The target was an AbiV family abortive infection protein from Gammaproteobacteria.

Target sequence: MQKFNDAIYILDGLAGDLIGSVLLLKETRRNNLLDNTAIQHKHIFRLCFTSVFMNCSKYVEFCDKYGKLLKDEVPELSQLQNKFKEEIKSRGIISFRNDYIGHIHSKKMGRPLSNTETQDKLESCIGGDDSLPFLNWIYPDESDLVSKDNYLVGVIELLHRALQIKL

Starting nanobody, numbered sequentially rather than by an antibody scheme: QWQLVESGGGLVQAGGSLRLSCTASGFTLSGRLMGWYRQTAGNEREWVALILFTTIIGYADSVKGRFTISRDNAKNTVYLQMNSLKPEDTAVYYCTASDIFDEDDDEGNYWGQGTPVTVSS

Here is the predicted structure of the unmutated complex.
Amino acid sequence: MQKFNDAIYILDGLAGDLIGSVLLLKETRRNNLLDNTAIQHKHIFRLCFTSVFMNCSKYVEFCDKYGKLLKDEVPELSQLQNKFKEEIKSRGIISFRNDYIGHIHSKKMGRPLSNTETQDKLESCIGGDDSLPFLNWIYPDESDLVSKDNYLVGVIELLHRALQIKL
Amino acid sequence: QWQLVESGGGLVQAGGSLRLSCTASGFTLSGRLMGWYRQTAGNEREWVALILFTTIIGYADSVKGRFTISRDNAKNTVYLQMNSLKPEDTAVYYCTASDIFDEDDDEGNYWGQGTPVTVSS
């Protein structure tokens, strides 16, 4: 009971943060919250990608901590859940979060990794020089027309709904 | 060894168009935040446009709808297409490169030497 409610709560937060971050990245030119400064644009881009990578990493942590619950209660989604977990891991997103967060937040006397090294790792997480396939893999345009098992937020919503039905 | 070189500046009549190019050597543009700034005599540099990857773009209000930033990572080049040019667009245009995760770099770590653009009335 409590573990079901905790899982539902976590999935809700993951979906919300991923949707918000992806939508802002896709609509930065048209967003009235971004004024005429490069600094604000740069900060919003950084915050949104940081949120995406952290929430992808939290999805993997959720799968690890709640794996038994999901296998026992929603076994029909186990392969789908694991497919997305492994994709996040294969992109190097967890390693990038760990290395970048440690590097960024532990700066001062430490020095950053070279700009080239950091950017190469970012491109690897994205899967190339076009971010749109990656962002659509998380939350596509016209998501109502895309099967939920084809994008990360869709899978999170399937898991969320399946647990809610069993409350 | 890291270098940004702008080209394509020149003299153009008001209402005309010009395409600026910025080519990087010694590093790749992929994953970097690329930008264009401009500067008129006696004033601070003014932001014009930013691009991250191929599709995440921001523009200053003064150029929205008239200027288009794009990039070609195979040529290691970023472009600024300037349409409907006005005399107030007269400036030296600079290309920049930065890392979005570098908290100490608000405008850019790397700058080109600039390409002058003059829009005559």

All structures and binding changes here were computed rather than measured, and reflect how a prediction model rated each variant's interface.

The first mutant changed the binder's arginine 32 to glutamine and leucine 33 to glycine, and was predicted to destabilize the complex severely. In CDR1, Arg32 had rested against the target's Gln119, and Leu33 against its Lys42 and Phe45. The mutant could not be placed reliably on the target. Glycine would leave the aromatic ring less covered, though either mutation could have been responsible.

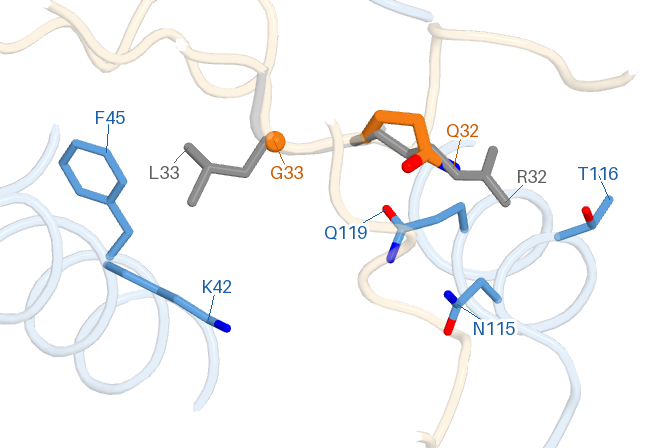
Arginine 32 to glutamine and leucine 33 to glycine are overlaid on the baseline pose, with old side chains gray, new ones orange, and target residues including Lys42, Phe45 and Gln119 blue. The close-ups each come from a single predicted structure, whose polar contacts are dashed; only those that persist from model to model count as bonds in the text.

Changing leucine 52 to isoleucine in CDR2 sharply reduced predicted binding. Leu52 had lain against the target's Phe45 and Phe49, and no dependable binding arrangement emerged without it. Since the two isomers are similarly hydrophobic, shape was the likely issue: isoleucine branches closer to the backbone, which may fit poorly here.

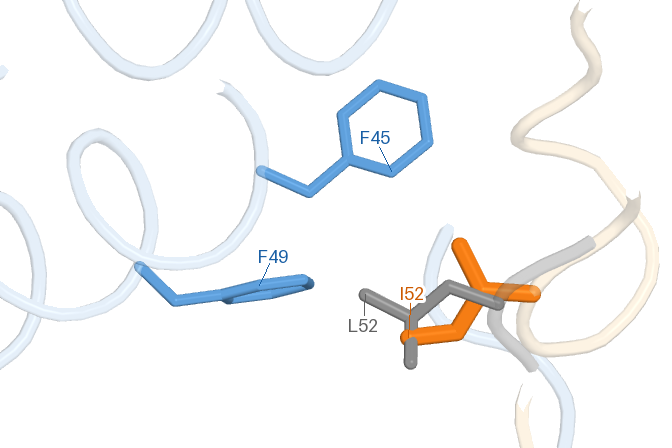
Leucine 52 to isoleucine is shown beside target Phe45 and Phe49.

Serine 30 to glycine, in CDR1, was expected to help, and this mutant became the baseline. The serine's hydrogen bond to target Glu123 gave way to faint contact with Gln119 and Glu123. Elsewhere, binder Ile57 met target Arg29 and binder Asn73 bonded to the backbone of target Asp129, while binder Asp61 lost a hydrogen bond to target Asn36. Glycine's flexibility may have let the binder settle more comfortably.

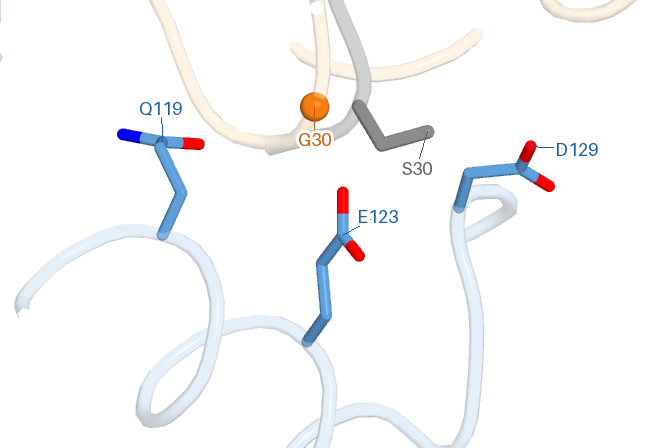
Serine 30 to glycine appears with target Gln119, Glu123 and Asp129.

Mutating isoleucine 100 to glutamate and aspartate 106 to valine was predicted to be highly damaging. In CDR3, Ile100 had leaned on target Arg46 and held it through a backbone hydrogen bond, while Asp106 had touched target Ile39. The mutant's placement was too uncertain to read new contacts. Glutamate might seem a natural partner for arginine, but a charge can be costly in a spot filled by hydrocarbon. Its effect could not be separated from the valine's.

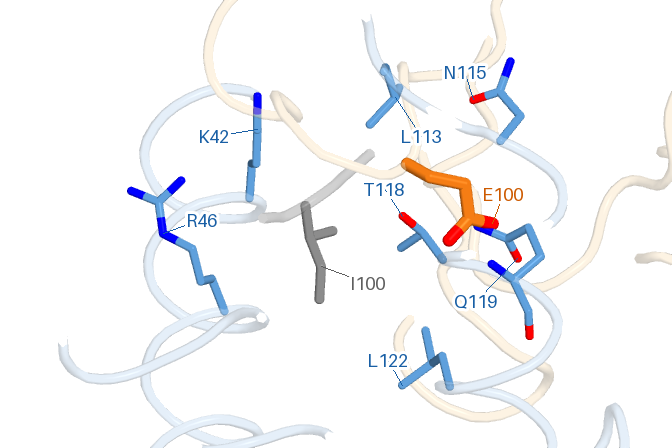
Isoleucine 100 to glutamate is superimposed on the baseline pose near target Lys42, Arg46 and Leu122.

With arginine 32 to tyrosine and leucine 52 to aspartate, the nanobody was expected to be a much weaker binder. Arg32 had contacted target Gln119, including through a backbone hydrogen bond, and Leu52 had covered target Phe45 and Phe49. No convincing complex was modelled. Burying a carboxylate against aromatic rings was a plausible cause, although the tyrosine may have contributed.

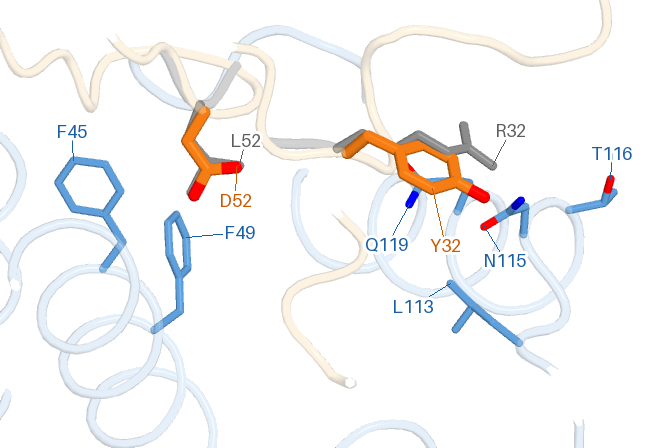
Arginine 32 to tyrosine and leucine 52 to aspartate are overlaid on the baseline pose with target Phe45, Phe49 and Gln119.

Isoleucine 56 to phenylalanine left predicted binding essentially unchanged. The larger CDR2 side chain kept its contacts with target Leu25, Phe45 and Phe49 and also reached Arg29. However, binder Leu52 slipped off target Phe49, and binder Ile57 lost its backbone hydrogen bond to target Thr28. Gains and losses apparently balanced, and the baseline stayed.

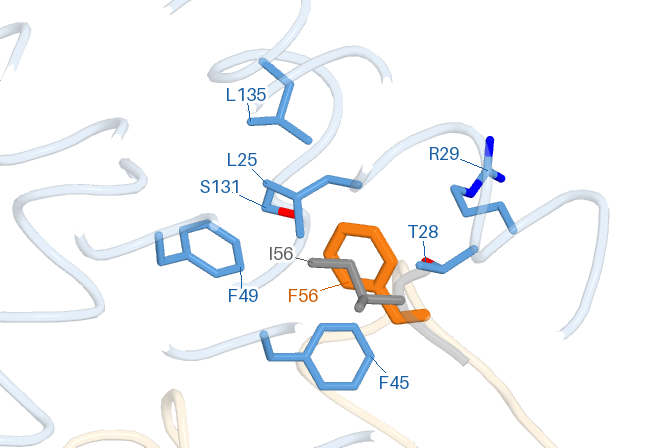
Isoleucine 56 to phenylalanine is shown among target Leu25, Arg29, Phe45 and Phe49.

Glutamate 103 to proline was predicted to be tolerated, with no gain to carry forward. The CDR3 glutamate had only grazed target Arg46, and proline made no consistent contact. A position so loosely engaged probably had little to lose.

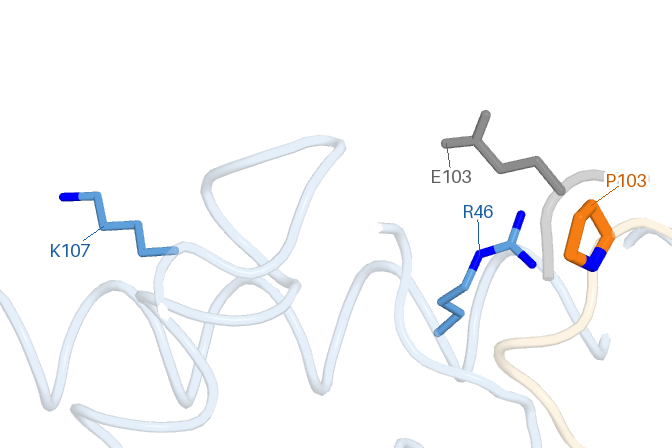
Glutamate 103 to proline appears near target Arg46 and Lys107.

Combining isoleucine 56 to phenylalanine with isoleucine 57 to threonine was predicted to stabilize the complex, and both entered the baseline. Phe56 added target Arg29 and Leu135 to the hydrophobic patch that isoleucine had covered. Thr57 merely brushed target Thr28, giving up Ile57's backbone hydrogen bond there and its contact with Arg29. Nearby, binder Leu50 came against target His41 and Phe45. Because Phe56 alone had been neutral, the threonine evidently mattered, either by itself or by making room for the ring.

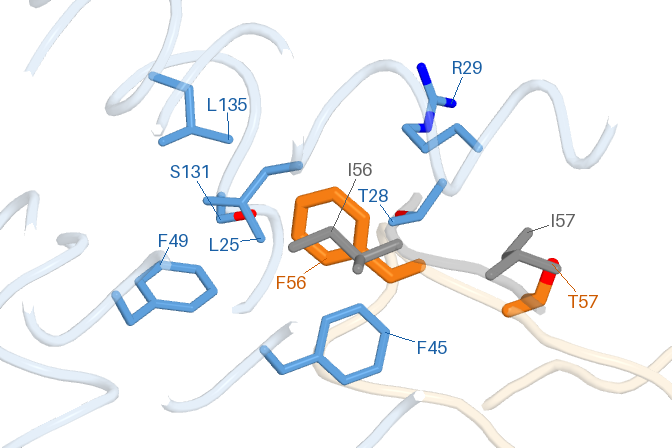
Isoleucine 56 to phenylalanine and isoleucine 57 to threonine are shown with target Leu25, Thr28, Arg29, Phe45, Phe49 and Leu135.

Isoleucine 100 to asparagine was expected to hurt badly. In the baseline, Ile100 nestled against target Lys42, Phe45 and Arg46, with a backbone hydrogen bond to Arg46. The mutant had no trustworthy bound position. Lysine and arginine have long hydrocarbon stems, which together with phenylalanine probably formed a greasy surface ill suited to a polar amide.

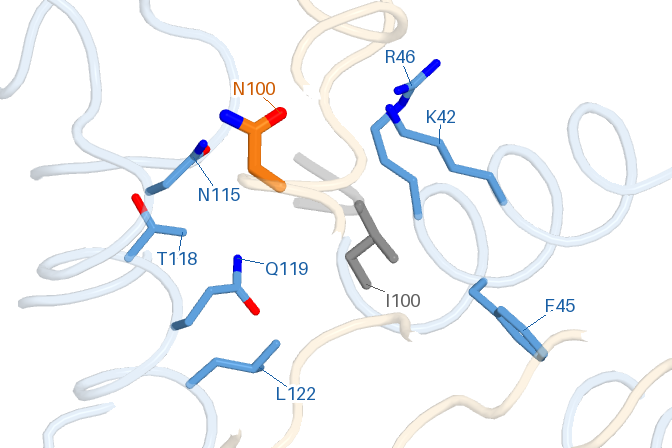
Isoleucine 100 to asparagine is superimposed on the baseline pose beside target Lys42, Phe45 and Arg46.

Predicted binding held steady with glutamate 103 to proline and aspartate 104 to serine, so neither was kept. Position 103 skimmed target Arg46 before and after, and position 104 had no lasting partner in either form. These two negative charges in CDR3 appeared dispensable.

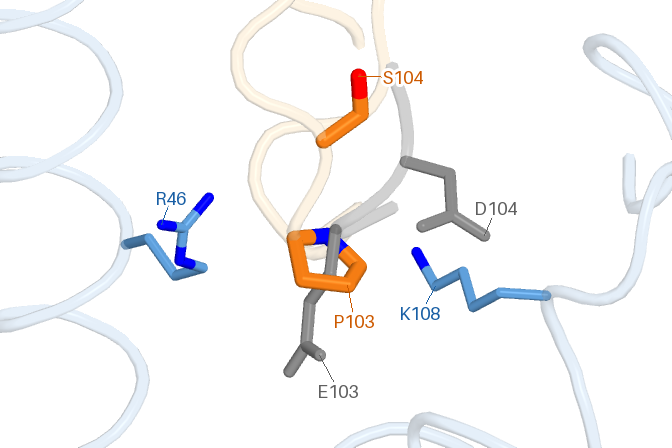
Glutamate 103 to proline and aspartate 104 to serine appear with target Arg46 and Lys108.

A mutant carrying arginine 32 to tryptophan and phenylalanine 56 to tyrosine was predicted to be tolerated, without displacing the baseline. Trp32 preserved the contacts with target Gln119 and traded a hydrogen bond to the Asn115 backbone for packing against Asn115 and Thr116. Tyr56 stayed on the hydrophobic patch, losing target Leu135 but hydrogen bonding to Ser131. Arginine was thus not essential at position 32, and the new polar contacts brought no net benefit.

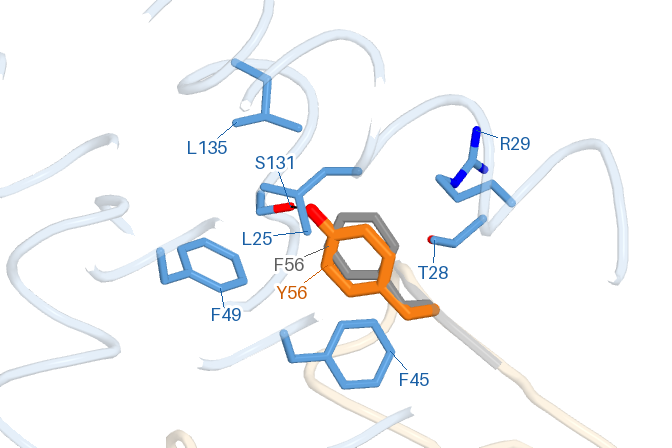
Phenylalanine 56 to tyrosine is shown with target Leu25, Phe45, Phe49 and Ser131.

Leucine 52 to tryptophan, paired with phenylalanine 101 to valine, was expected to neither help nor hurt, and was not retained. Trp52 still covered target Phe45 and Phe49, though binder Phe53 and Phe56 lost touch with Phe49. Phe101 had sat among the target's Phe53, Phe96, Ile101 and Leu122. The smaller valine instead met the target's Tyr100, Asn115, Thr118 and Gln119, forming backbone hydrogen bonds that may have compensated. Tryptophan, like leucine, is hydrophobic and unbranched at its first side-chain carbon, perhaps explaining why it was accepted where isoleucine was not.

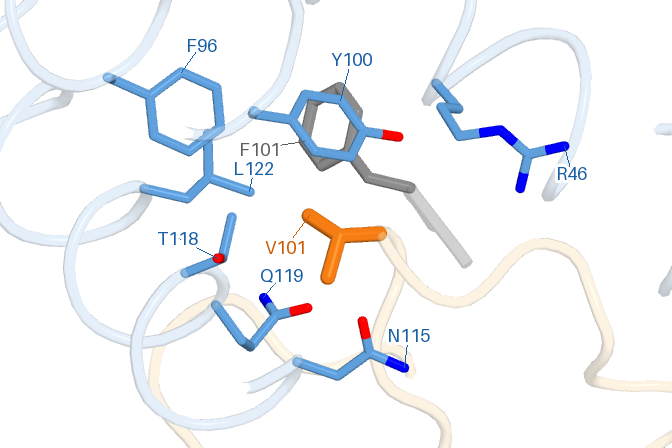
Phenylalanine 101 to valine appears among target Phe96, Tyr100, Asn115, Gln119 and Leu122.

Glycine 58 to leucine made no appreciable difference to predicted binding, and the baseline stood. Where the CDR2 glycine had hardly reached target His41, leucine pressed against both His41 and Phe45. Binder Leu50 lost its own contact with Phe45, suggesting that one leucine had simply taken over from another.

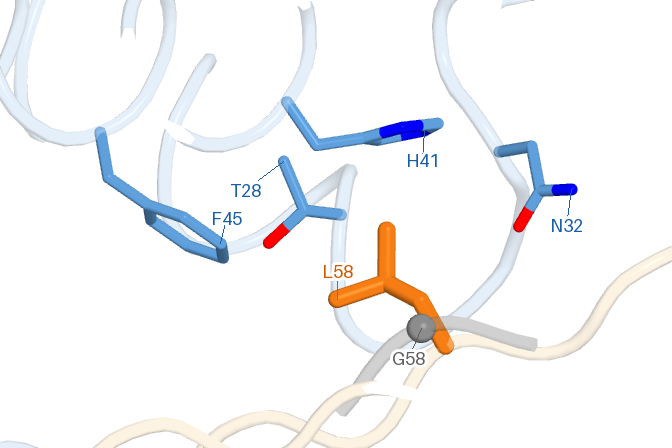
Glycine 58 to leucine is shown beside target His41 and Phe45.

Changing leucine 50 to isoleucine and aspartate 102 to asparagine reduced predicted binding. In CDR2, Ile50 kept leucine's contacts with target Ala38 and His41 but no longer reached Phe45. In CDR3, the backbone hydrogen bond from position 102 moved from target Lys42 to Arg46. Poorer coverage of Phe45 or the loss of a negative charge near these basic residues could explain the decline.

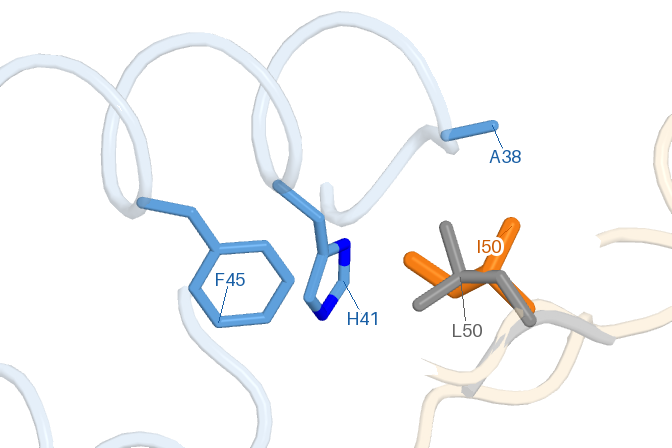
Leucine 50 to isoleucine appears with target Ala38, His41 and Phe45.

Reverting glycine 30 to serine while mutating isoleucine 100 to proline was predicted to destabilize the complex. Ser30 recovered its hydrogen bond to target Glu123, but Pro100 made only glancing contact with target Lys42, Arg46 and Leu122. Isoleucine's close packing and backbone hydrogen bond were gone, as was binder Asp99's backbone bond to target Lys42. Proline may have distorted the loop, although undoing the favorable glycine could also have cost something.

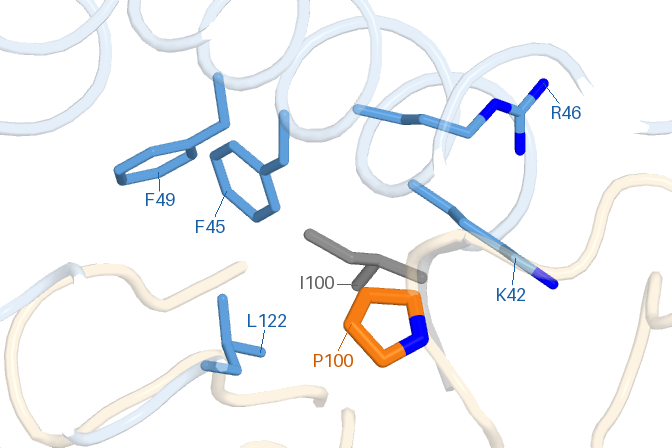
Isoleucine 100 to proline is shown near target Lys42, Phe45, Arg46 and Leu122.

Serine 98 to glutamine was expected to give an equally strong binder and was not carried forward. The longer CDR3 side chain turned a light touch on target Lys42 into closer packing. In a possible trade-off, binder Asp99 lost its backbone hydrogen bond to that lysine, and binder Asp106 parted from target Ile39.

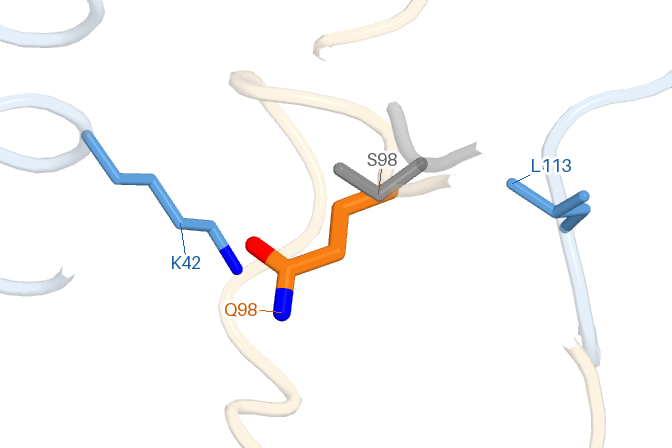
Serine 98 to glutamine appears beside target Lys42 and Leu113.

Phenylalanine 56 to leucine together with glycine 108 to tyrosine was predicted to be advantageous, and the pair joined the baseline. Leu56 held on to target Leu25, Arg29, Phe45 and Phe49, releasing Leu135. In CDR3, Tyr108 lightly touched target Pro112, where glycine had lacked a regular partner. Binder Phe27 also gained contact with target Leu113, and binder Phe53 with target Asp129, while binder Thr55 lost its hydrogen bonding to target Ser131. The mutated residues' own contacts did not explain the gain, and neither could be credited alone.

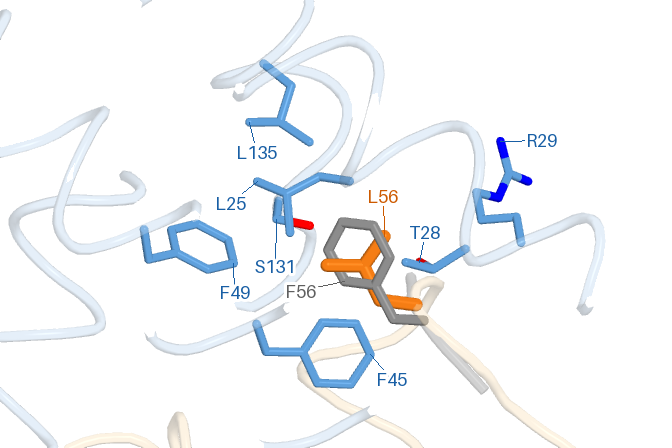
Phenylalanine 56 to leucine is shown among target Leu25, Arg29, Phe45, Phe49 and Leu135.

Tyrosine 110 to leucine left predicted binding about the same and was not adopted. The CDR3 tyrosine had spanned target Pro112 and Leu113, whereas leucine reached only Leu113. That remaining hydrophobic contact may have been enough.

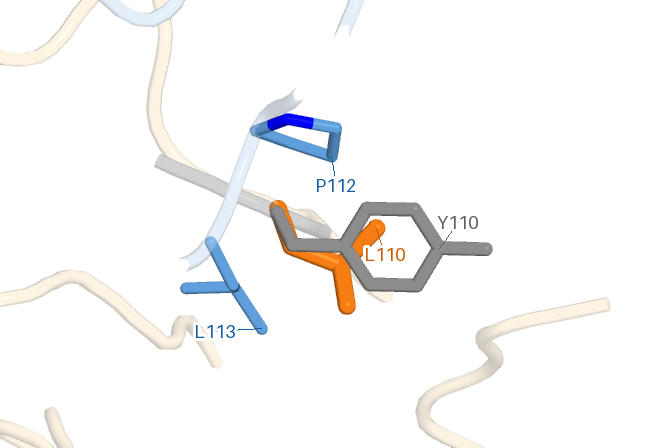
Tyrosine 110 to leucine appears with target Pro112 and Leu113.

The best design overall carried serine 30 to glycine, isoleucine 56 to leucine, isoleucine 57 to threonine and glycine 108 to tyrosine. Its interface was modelled with confidence, and it was expected to be a much stronger binder than the starting nanobody.

Final sequence: QWQLVESGGGLVQAGGSLRLSCTASGFTLGGRLMGWYRQTAGNEREWVALILFTTLTGYADSVKGRFTISRDNAKNTVYLQMNSLKPEDTAVYYCTASDIFDEDDDEYNYWGQGTPVTVSS

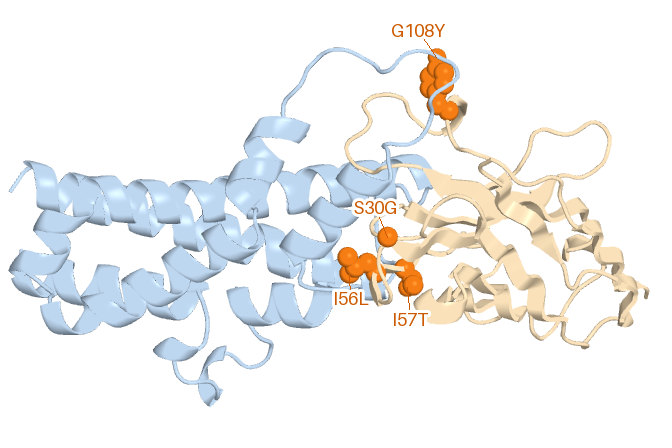
The whole final complex shows the target in pale blue and the binder in pale orange, with side chains that differ from the start as orange spheres.

Against this target, the predictions favored hydrophobic coverage of the helical surface around Phe45 and Phe49, supplied by the binder's Leu33, Leu50, Leu52, Phe53, Leu56 and Ile100. Around that core, binder Trp47 lay against target Ala38 and His41, binder Phe27 and Tyr110 covered target Leu113, and the CDR3 backbone hydrogen bonded to target Lys42 and Arg46.

The clearest preferences in the binder were for isoleucine at position 100 and leucine at 52, though tryptophan at 52 was accepted in a double mutant. Position 56 accommodated several bulky, largely nonpolar side chains. Glycine was favored at 30, threonine at 57 alongside Phe56, and Leu56 and Tyr108 as a pair. Positions 58, 98, 103, 104 and 110 tolerated the changes tried, and added contacts often came at a neighbor's expense.

The predictions argued against a polar residue at binder position 100 and branching near the backbone at 52. With less certainty, since these came in double mutants, they also disfavored charge at either site, proline at 100, glycine at 33 and isoleucine at 50.